The site on this DUF3316 domain-containing protein from Vibrio posed a problem of mixed chemistry. A largely helical surface set methionines and aromatic rings among amides, acids, a histidine and an arginine, so a binder had to cover greasy side chains without stranding their polar neighbours. The binder here was a nanobody (VHH) of 117 residues. All structures and binding effects described here were inferred by computation, and none was observed experimentally.

Target sequence: MKRLLNLKTLLTITAASLSSMAFAGGYQWTTDEKTIEGHVVSSKAAAYREGLNMIMYFENLDSRQLSRFLTSQTDEADRSSVSIEDATVFVDEYLKRNGDIVYQPIMNVSYSYRSLISPDRQ

Starting nanobody: QVQLQESGGGLVQPGGSLRLSCAASGSIFGIYAMGWYRQAPGKQREPVAISHDDGSTNYAEPVKGRFTISRDNAQNKVYLQMNSLKPEDTAVYYCWLLLIGYFSSSWGQGTQVTVSS

This is the structural model for those sequences.
């Protein structure tokens, strides 16, 4: 049954602390979110097309490649453990100072990774 | 504004080889990924091979071991060497470039690859 959870079981859970491996490997698991801004364009349709391309690009990256976008400032992250939990895109619309109305796809990525237990927690 | 121009497609027999080339021009700045996607009749566009700015690569499972992506950063070109071609490799192949930092994608016009006896 747990393998069927890939079936669109939209989040919720997580108990990120569910990782019983925190002591076995000296790692702890983290779940976090990041907002990634796409290219500003002059039409809403183009913004949604770019948004889809962003999702498709990220969904085809492996963990180390994902790490470059998601955990680049976390030197202790195990780059091979990074995975996406969810990714969604919305399109922002706003007025520029010169009078142009423009559109920007914004992707919100929920992801998980493990990192070494840090002794500087103190 | 990035423009991509593909070349090297064509008709080839099963087991044959082709080499695709793509040249990027225009406002290429910062770090970027380049690669190839393909779209077979009646199917969705899918990634084939991607070369990232740090030298890492991705290959779609059906092409691993048969296709090799390479990149000439000095000329902003990417190549796809396709060996041991199969009828299921028949598709329009699109060059693709992503400016990392703005996540701005650019697509070529596509080049047809047909593998048939």
């Amino acid at each position: 049954m747990k393998r069927l959870l890939n079936l669109k079981t939209l989040l919720t859970i997580t108990a990120a602390s569910l990782s019983s491996m925190a002591f076995a490997g000296g790692y702890q698991w983290t779940t976090d979110e990041k907002t990634i801004e796409g290219h500003v364009v002059s039409s809403k349709a183009a913004a949604y097309r770019e948004g889809l391309n962003m999702i498709m690009y990220f969904e085809n990256l492996d963990s180390r490649q994902l790490s470059r976008f998601l955990t680049s400032q976390t030197d202790e992250a195990d780059r091979s453990s990074v995975s996406i939990e969810d990714a969604t895109v919305f399109v922002d619309e706003y007025l520029k100072r010169n009078g142009d109305i423009v559109y920007q796809p914004i992707m919100n990525v929920s992801y998980s990774y493990r990192s070494l237990i840090s002794p500087d927690r103190q | 504004q990035v423009q991509l121009q593909e070349s090297g497609g064509g008709l080839v027999q099963p087991g044959g080889s082709l080499r695709l080339s793509c040249a990027a021009s225009g406002s290429i700045f910062g770090i970027y990924a380049m690669g190839w996607y393909r779209q077979a009749p009646g199917k969705q566009r899918e990634p084939v091979a991607i070369s990232h700015d740090d030298g890492s690569t991705n290959y779609a499972e059906p092409v691993k071991g048969r296709f090799t992506i390479s990149r000439d950063n000095a000329q902003n070109k990417v190549y796809l060497q396709m060996n041991s071609l199969k009828p299921e490799d028949t598709a329009v192949y699109y060059c693709w470039l992503l400016l990392i930092g703005y996540f701005s994608s650019s697509w070529g016009q596509g080049t047809q690859v047909t593998v048939s006896s």

Residues are numbered sequentially along each chain, with no antibody numbering scheme. At the start, the binder's CDR3 laid Phe103 against the target's Ile36, Met54, Tyr57, Phe58 and Phe69, while the binder's Trp96 and Leu98 also leaned on target Tyr57. In CDR2, Asp53 and Asp54 formed salt bridges with target Arg68. Each step edited the best design so far, called the reference, and was compared with it.

Step 1 made I31Y/D53P/S104G, and predicted binding was reduced. In the reference, binder Ile31 in CDR1 grazed target Arg68, Asp53 paired with that arginine, and Ser104 in CDR3 rested on target His39. The variant could not be placed reliably. Losing the acid may have mattered, but the three edits could not be separated.

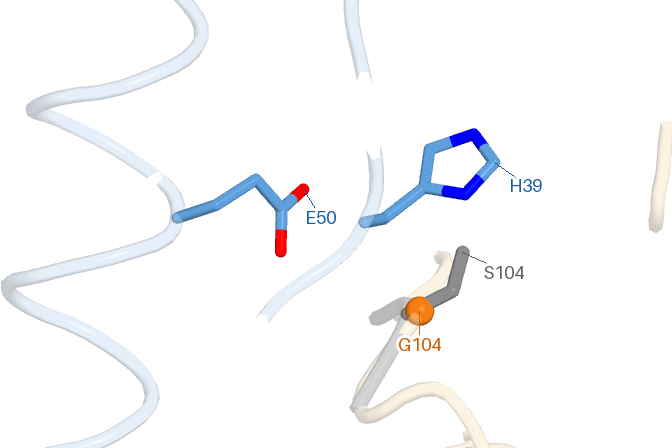
S104G near target His39 and Glu50, overlaid on the reference pose, with the old side chain gray, the new one orange and target residues blue. The close-ups each come from a single predicted structure, whose polar contacts are dashed; the discussion ignores those that don't recur across predictions.

Step 2 tested D53T alone, with a negative predicted effect. No dependable binding mode emerged. Threonine can form hydrogen bonds but has no charge to offer target Arg68, which suggested that the salt bridge from binder Asp53 helped hold CDR2 in place.

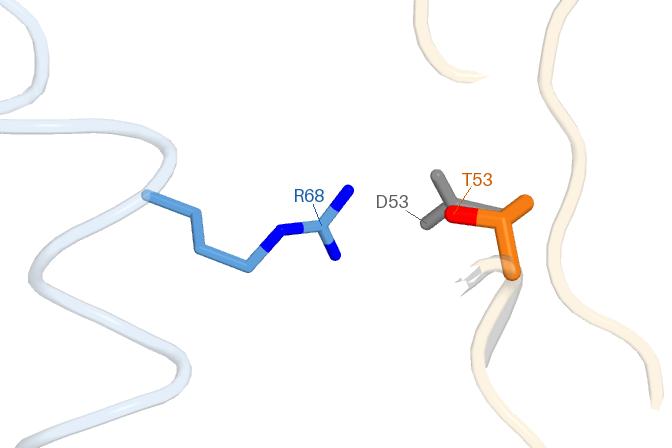
D53T beside target Arg68, overlaid on the reference pose.

Step 3, D53E/L98N/S105G, lowered predicted affinity and left the pose uncertain. It lengthened the acid facing target Arg68, put a polar amide where CDR3 Leu98 had packed against target Tyr57, and removed a serine that brushed target Glu50 and Asn53. Keeping the charge at binder position 53 was not enough in this combination.

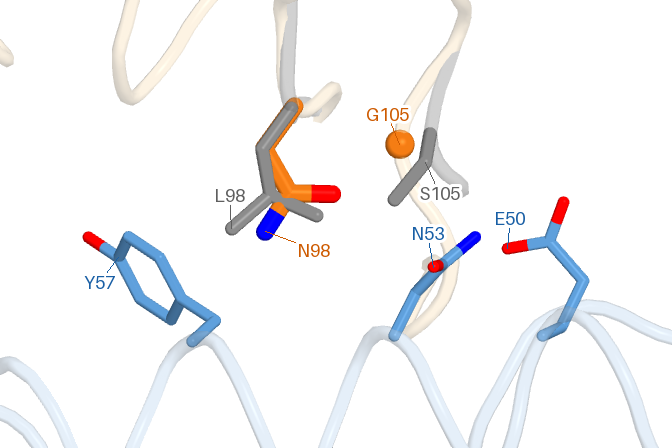
L98N/S105G with target Glu50, Asn53 and Tyr57, overlaid on the reference pose.

Step 4 introduced L98I, and predicted binding was improved. Isoleucine kept leucine's hydrophobic contact with target Tyr57. Elsewhere, binder Ser105 came to pack against target Asn53, and binder His52 lost its hydrogen bond to Tyr57. Branching nearer the backbone may have seated CDR3 better, and L98I entered the reference.

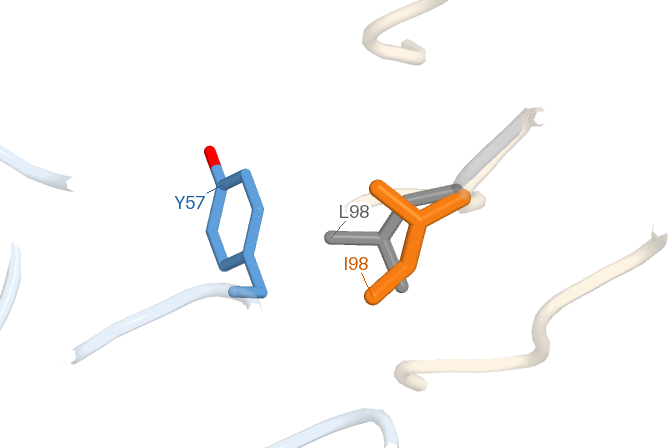
L98I against target Tyr57, with the old binder overlaid on the new pose.

In step 5, G101K was predicted to destabilize the complex. Neither residue at this CDR3 position touched the target consistently, but the loop around it changed. Binder Tyr102 lost its main-chain hydrogen bond with target His39, Ser104 left that histidine, and Phe103 left target Phe69. New hydrogen bonds from binder Asn58 to the target's Asn60 backbone and from Ser105 to target Asn53 did not compensate. The loop probably needed glycine's conformational freedom.

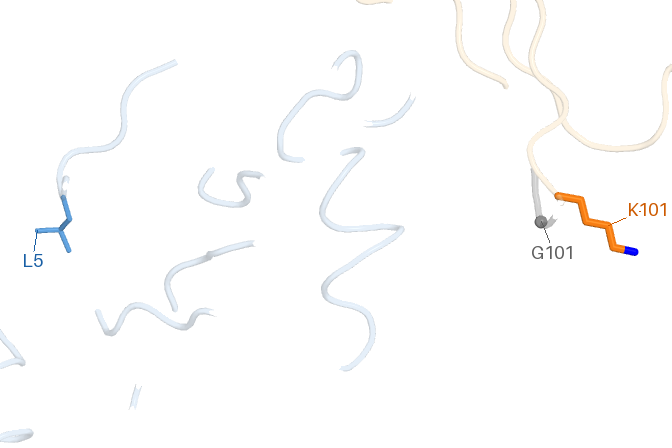
G101K with target Leu5.

Step 6 made N58R, and predicted affinity was much lower. Binder Asn58 in CDR2 had hydrogen-bonded to target Gln65; with arginine there, no convincing complex was modelled. A long, charged side chain may have been too much for a place occupied by a compact amide.

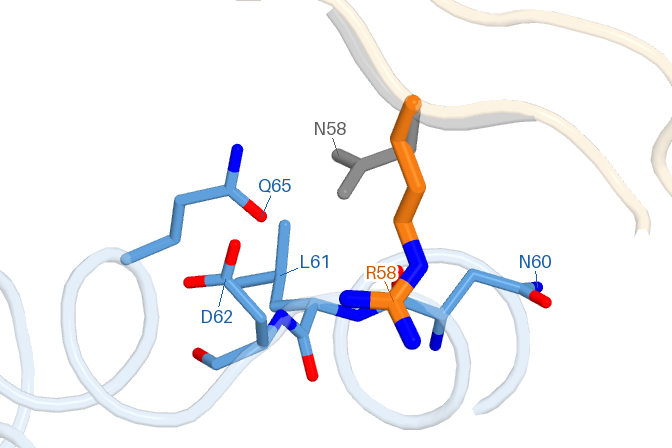
N58R near target Asn60, Leu61, Asp62 and Gln65, overlaid on the reference pose.

Step 7 combined G101A/F103H/S105G, with a strongly negative predicted effect and no settled pose. Binder Gly101 lost flexibility, and Ser105, which by then packed on target Asn53 and hydrogen-bonded through its backbone to Glu50, lost its side chain. Histidine also brought polar nitrogens into the hydrophobic cluster around binder Phe103, a plausible cost that this step did not isolate.

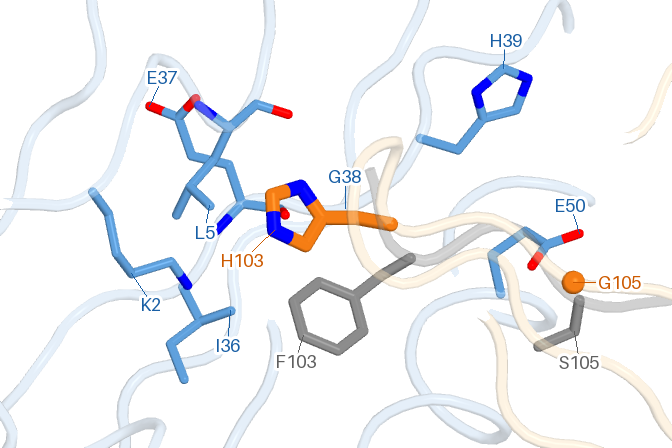
F103H/S105G near target Ile36, His39 and Glu50, overlaid on the reference pose.

With F103I in step 8, predicted binding was sharply reduced. The binder's phenyl ring had reached across target Ile36, Met54, Tyr57, Phe58 and Phe69, and the isoleucine variant found no reliable position. Hydrophobicity alone was apparently insufficient: the site seemed to need the ring's length and flat face.

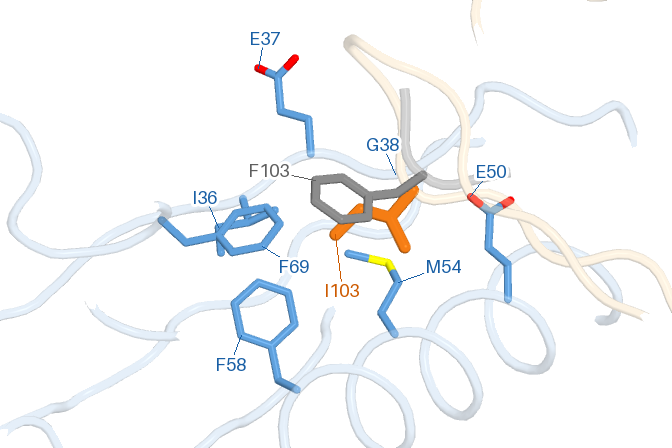
F103I among target Ile36, Met54, Phe58 and Phe69.

Step 9, D53Q/F103Y/S104N, was predicted to destabilize the complex greatly, and its binding mode was unresolved. It neutralized a partner of target Arg68, added a hydroxyl to the ring in the hydrophobic cluster, and enlarged the residue against target His39. Burying that hydroxyl could have been costly, though the lost salt bridge offered another explanation.

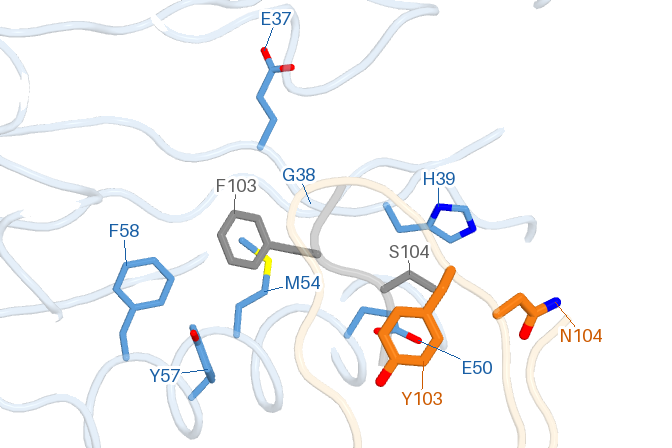
F103Y/S104N near target His39, Met54, Tyr57 and Phe58, overlaid on the reference pose.

For S104P in step 10, predicted affinity was far lower. Binder Ser104 had lain against target His39, and the variant could not be docked with confidence. Proline restricts the backbone and removes its amide hydrogen, either of which could have disturbed the neighbouring Phe103.

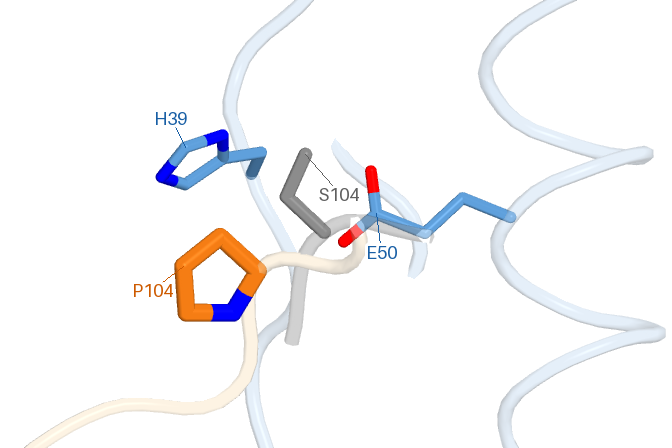
S104P beside target His39 and Glu50.

Step 11 made S105T, and the predicted effect was positive. Threonine preserved this CDR3 position's backbone hydrogen bond to target Glu50 and its packing on Asn53, and added a side-chain hydrogen bond to Glu50. The extra methyl may have helped orient the hydroxyl toward the acid. S105T was carried forward.

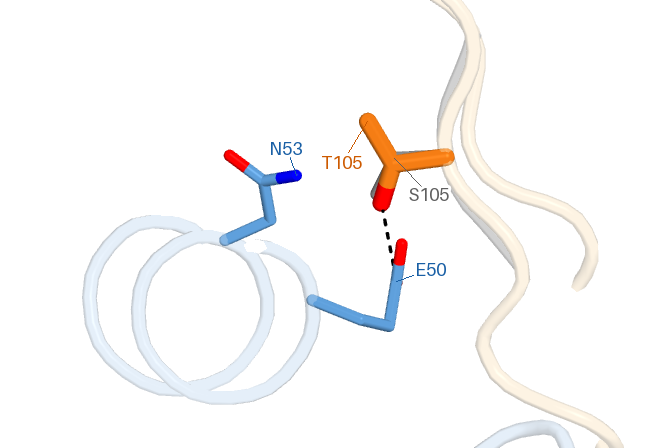
S105T with target Glu50 and Asn53.

In step 12, H52F greatly reduced predicted binding. Binder His52 in CDR2 had packed against target Tyr57 and Gln65. Phenylalanine kept those contacts and reached Leu61, but the binder shifted. Although its Asn58 gained a hydrogen bond to the target's Asn60 backbone, its Pro47 left Asn60, Ile100 left Phe69, and Tyr102 lost the main-chain bond with His39. A local gain in packing seemed to have cost the wider fit.

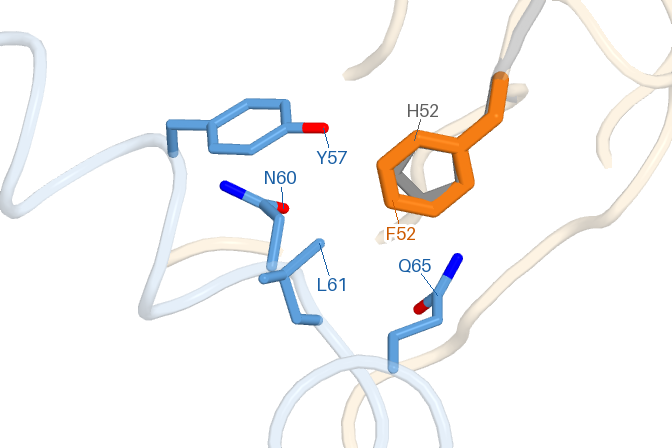
H52F with target Tyr57, Asn60, Leu61 and Gln65, with the old binder overlaid on the new pose.

Step 13 tried S104E, for which the predicted effect was strongly negative. A long acid replaced the small serine against target His39, and no trustworthy pose resulted. The old contact did not explain so large a loss.

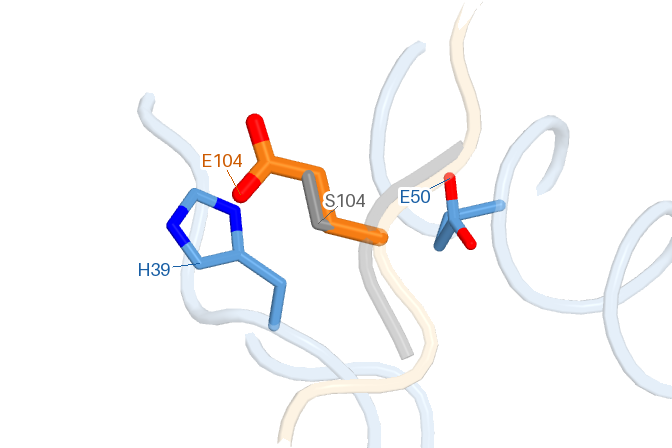
S104E near target His39 and Glu50, overlaid on the reference pose.

Step 14 made Y102D, and predicted affinity was lower. The CDR3 aspartate kept the main-chain bond with target His39 and added packing against it, while binder Thr105 gained a hydrogen bond to target Asn53. However, the framework's Tyr37 and Trp107 lost hydrogen bonds to target Asn60 and Asn53, respectively, and binder Ile50 left Asn60. Those losses may have outweighed the gains.

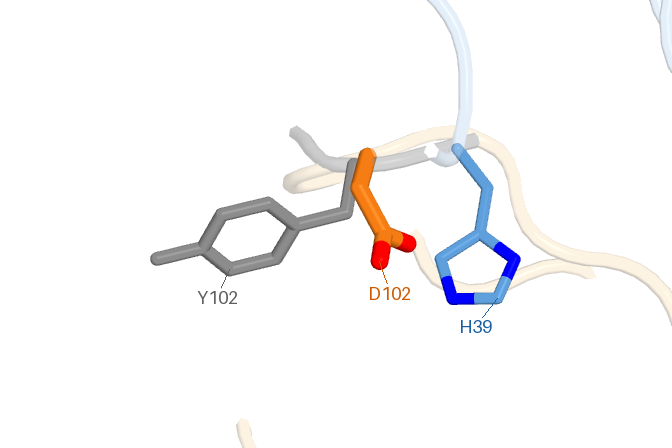
Y102D beside target His39.

Step 15 brought together N58T/Y102D/S104E and was predicted to stabilize the complex. Binder Asp102 and Glu104 each hydrogen-bonded to target His39 and packed against it, with Asp102 retaining the main-chain bond. Thr58 gave up asparagine's bond to target Gln65 and only skimmed Asp62. Binder Tyr37 and Ile50 lost their contacts with target Asn60, and His52 left Tyr57.

Carboxylates are natural partners for a histidine, yet each of these had reduced predicted binding when added singly to the same reference. They may have cooperated, or N58T may have let the binder accommodate them; it was never tested alone. All three edits joined the reference.

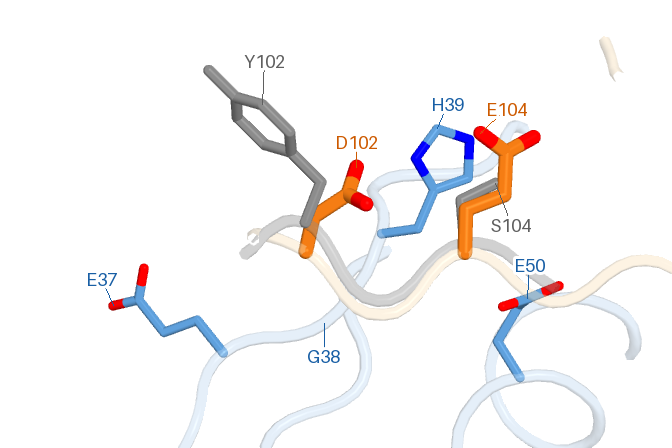
Y102D/S104E with target Glu37, Gly38, His39 and Glu50.

Step 16, Y32H/A33D/S56D, left predicted affinity much lower. In CDR1, position 32 made no lasting contact before or after, while Asp33 hydrogen-bonded to target Tyr57, which alanine had only grazed. In CDR2, Asp56 kept serine's bond to target Gln65. Meanwhile, binder Asp102 lost its hydrogen bonds with target His39, and Thr105 lost its backbone bond to Glu50, suggesting that the edits had unsettled CDR3.

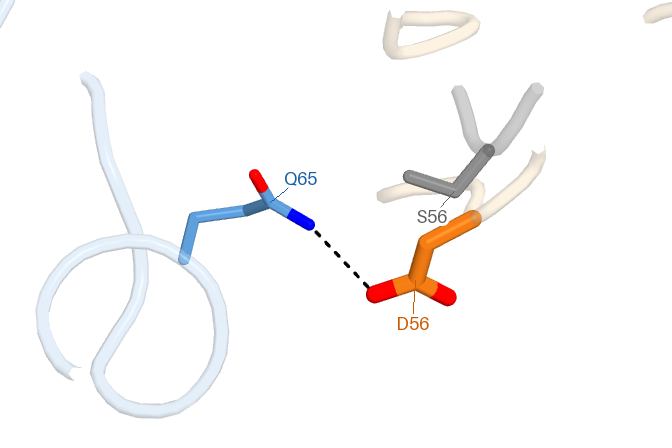
S56D beside target Gln65.

Step 17 isolated A33D, and predicted binding was again greatly reduced, this time without a well-defined pose. The edit was thus damaging without its earlier companions. Beside the largely hydrophobic packing around target Tyr57, a carboxylate probably paid heavily for shedding water.

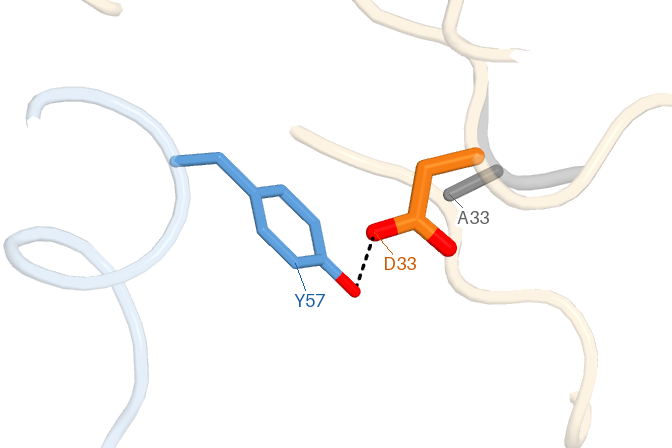
A33D near target Tyr57.

In step 18, D53N/D54G/W96Y was predicted to destabilize the complex severely. It removed both CDR2 acids that paired with target Arg68 and shrank the CDR3 aromatic resting on Tyr57. No credible pose remained. The lost charges were a likely contributor, but their share could not be measured apart from W96Y.

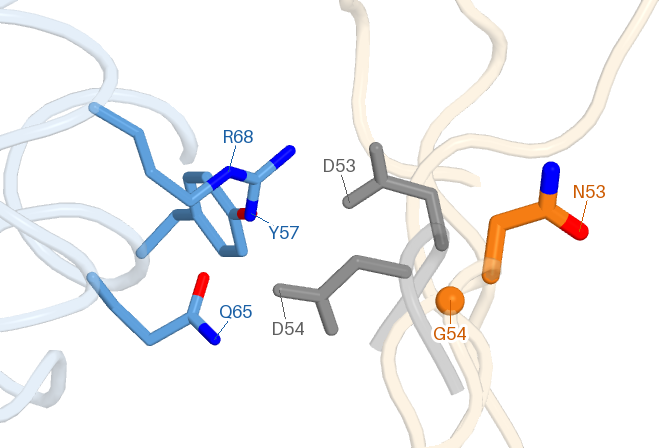
D53N/D54G near target Tyr57, Gln65 and Arg68, overlaid on the reference pose.

Step 19 applied H52F to the updated reference, with a large negative predicted effect. Binder His52 now packed only against target Gln65, and the variant had no consistent placement. Together with step 12, this suggested that the position suited a smaller, more polar ring.

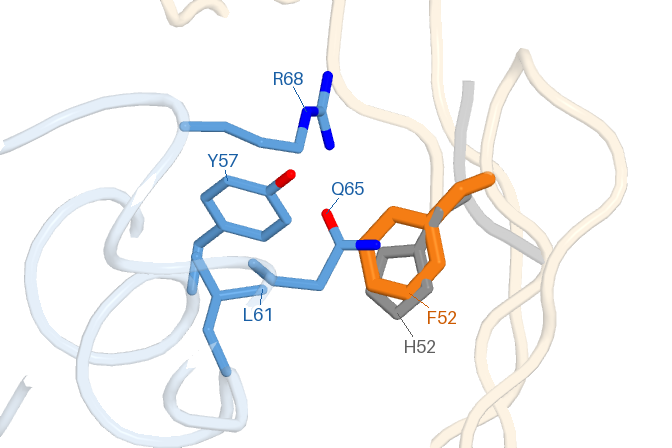
H52F near target Tyr57, Leu61, Gln65 and Arg68, overlaid on the reference pose.

The best design overall came from step 15 and carried N58T/L98I/Y102D/S104E/S105T. Its predicted binding was greatly improved over the start, and its interface was modelled with confidence.

Final nanobody: QVQLQESGGGLVQPGGSLRLSCAASGSIFGIYAMGWYRQAPGKQREPVAISHDDGSTTYAEPVKGRFTISRDNAQNKVYLQMNSLKPEDTAVYYCWLILIGDFETSWGQGTQVTVSS

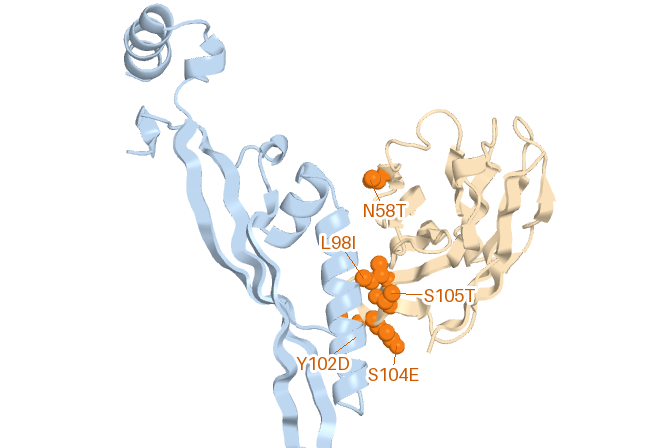
The final complex, with the target pale blue, the binder pale orange and side chains that differ from the start shown as orange spheres.

Against this target, the predictions favored a hydrophobic centre with polar contacts around it. Binder position 103 called for phenylalanine against target Ile36, Met54, Tyr57, Phe58 and Phe69, supported by Trp96, Ile98 and Ile100 on Tyr57. Around that centre, the preferred design offered Asp53 and Asp54 to target Arg68, His52 and Ser56 to Gln65, and Thr105 to Glu50 and Asn53. Acids at binder positions 102 and 104 suited target His39, but were favored only as a pair accompanied by Thr58. The framework added Tyr37 and Trp107 on target Met56, and Pro47 on Asn60.

The predictions argued against removing the charge at binder position 53, trading the ring at 103 for isoleucine, or placing aspartate at 33, phenylalanine at 52, arginine at 58 or proline at 104. They also favored leaving Gly101 alone, since its replacement by lysine disturbed CDR3 contacts even though neither residue steadily touched the target.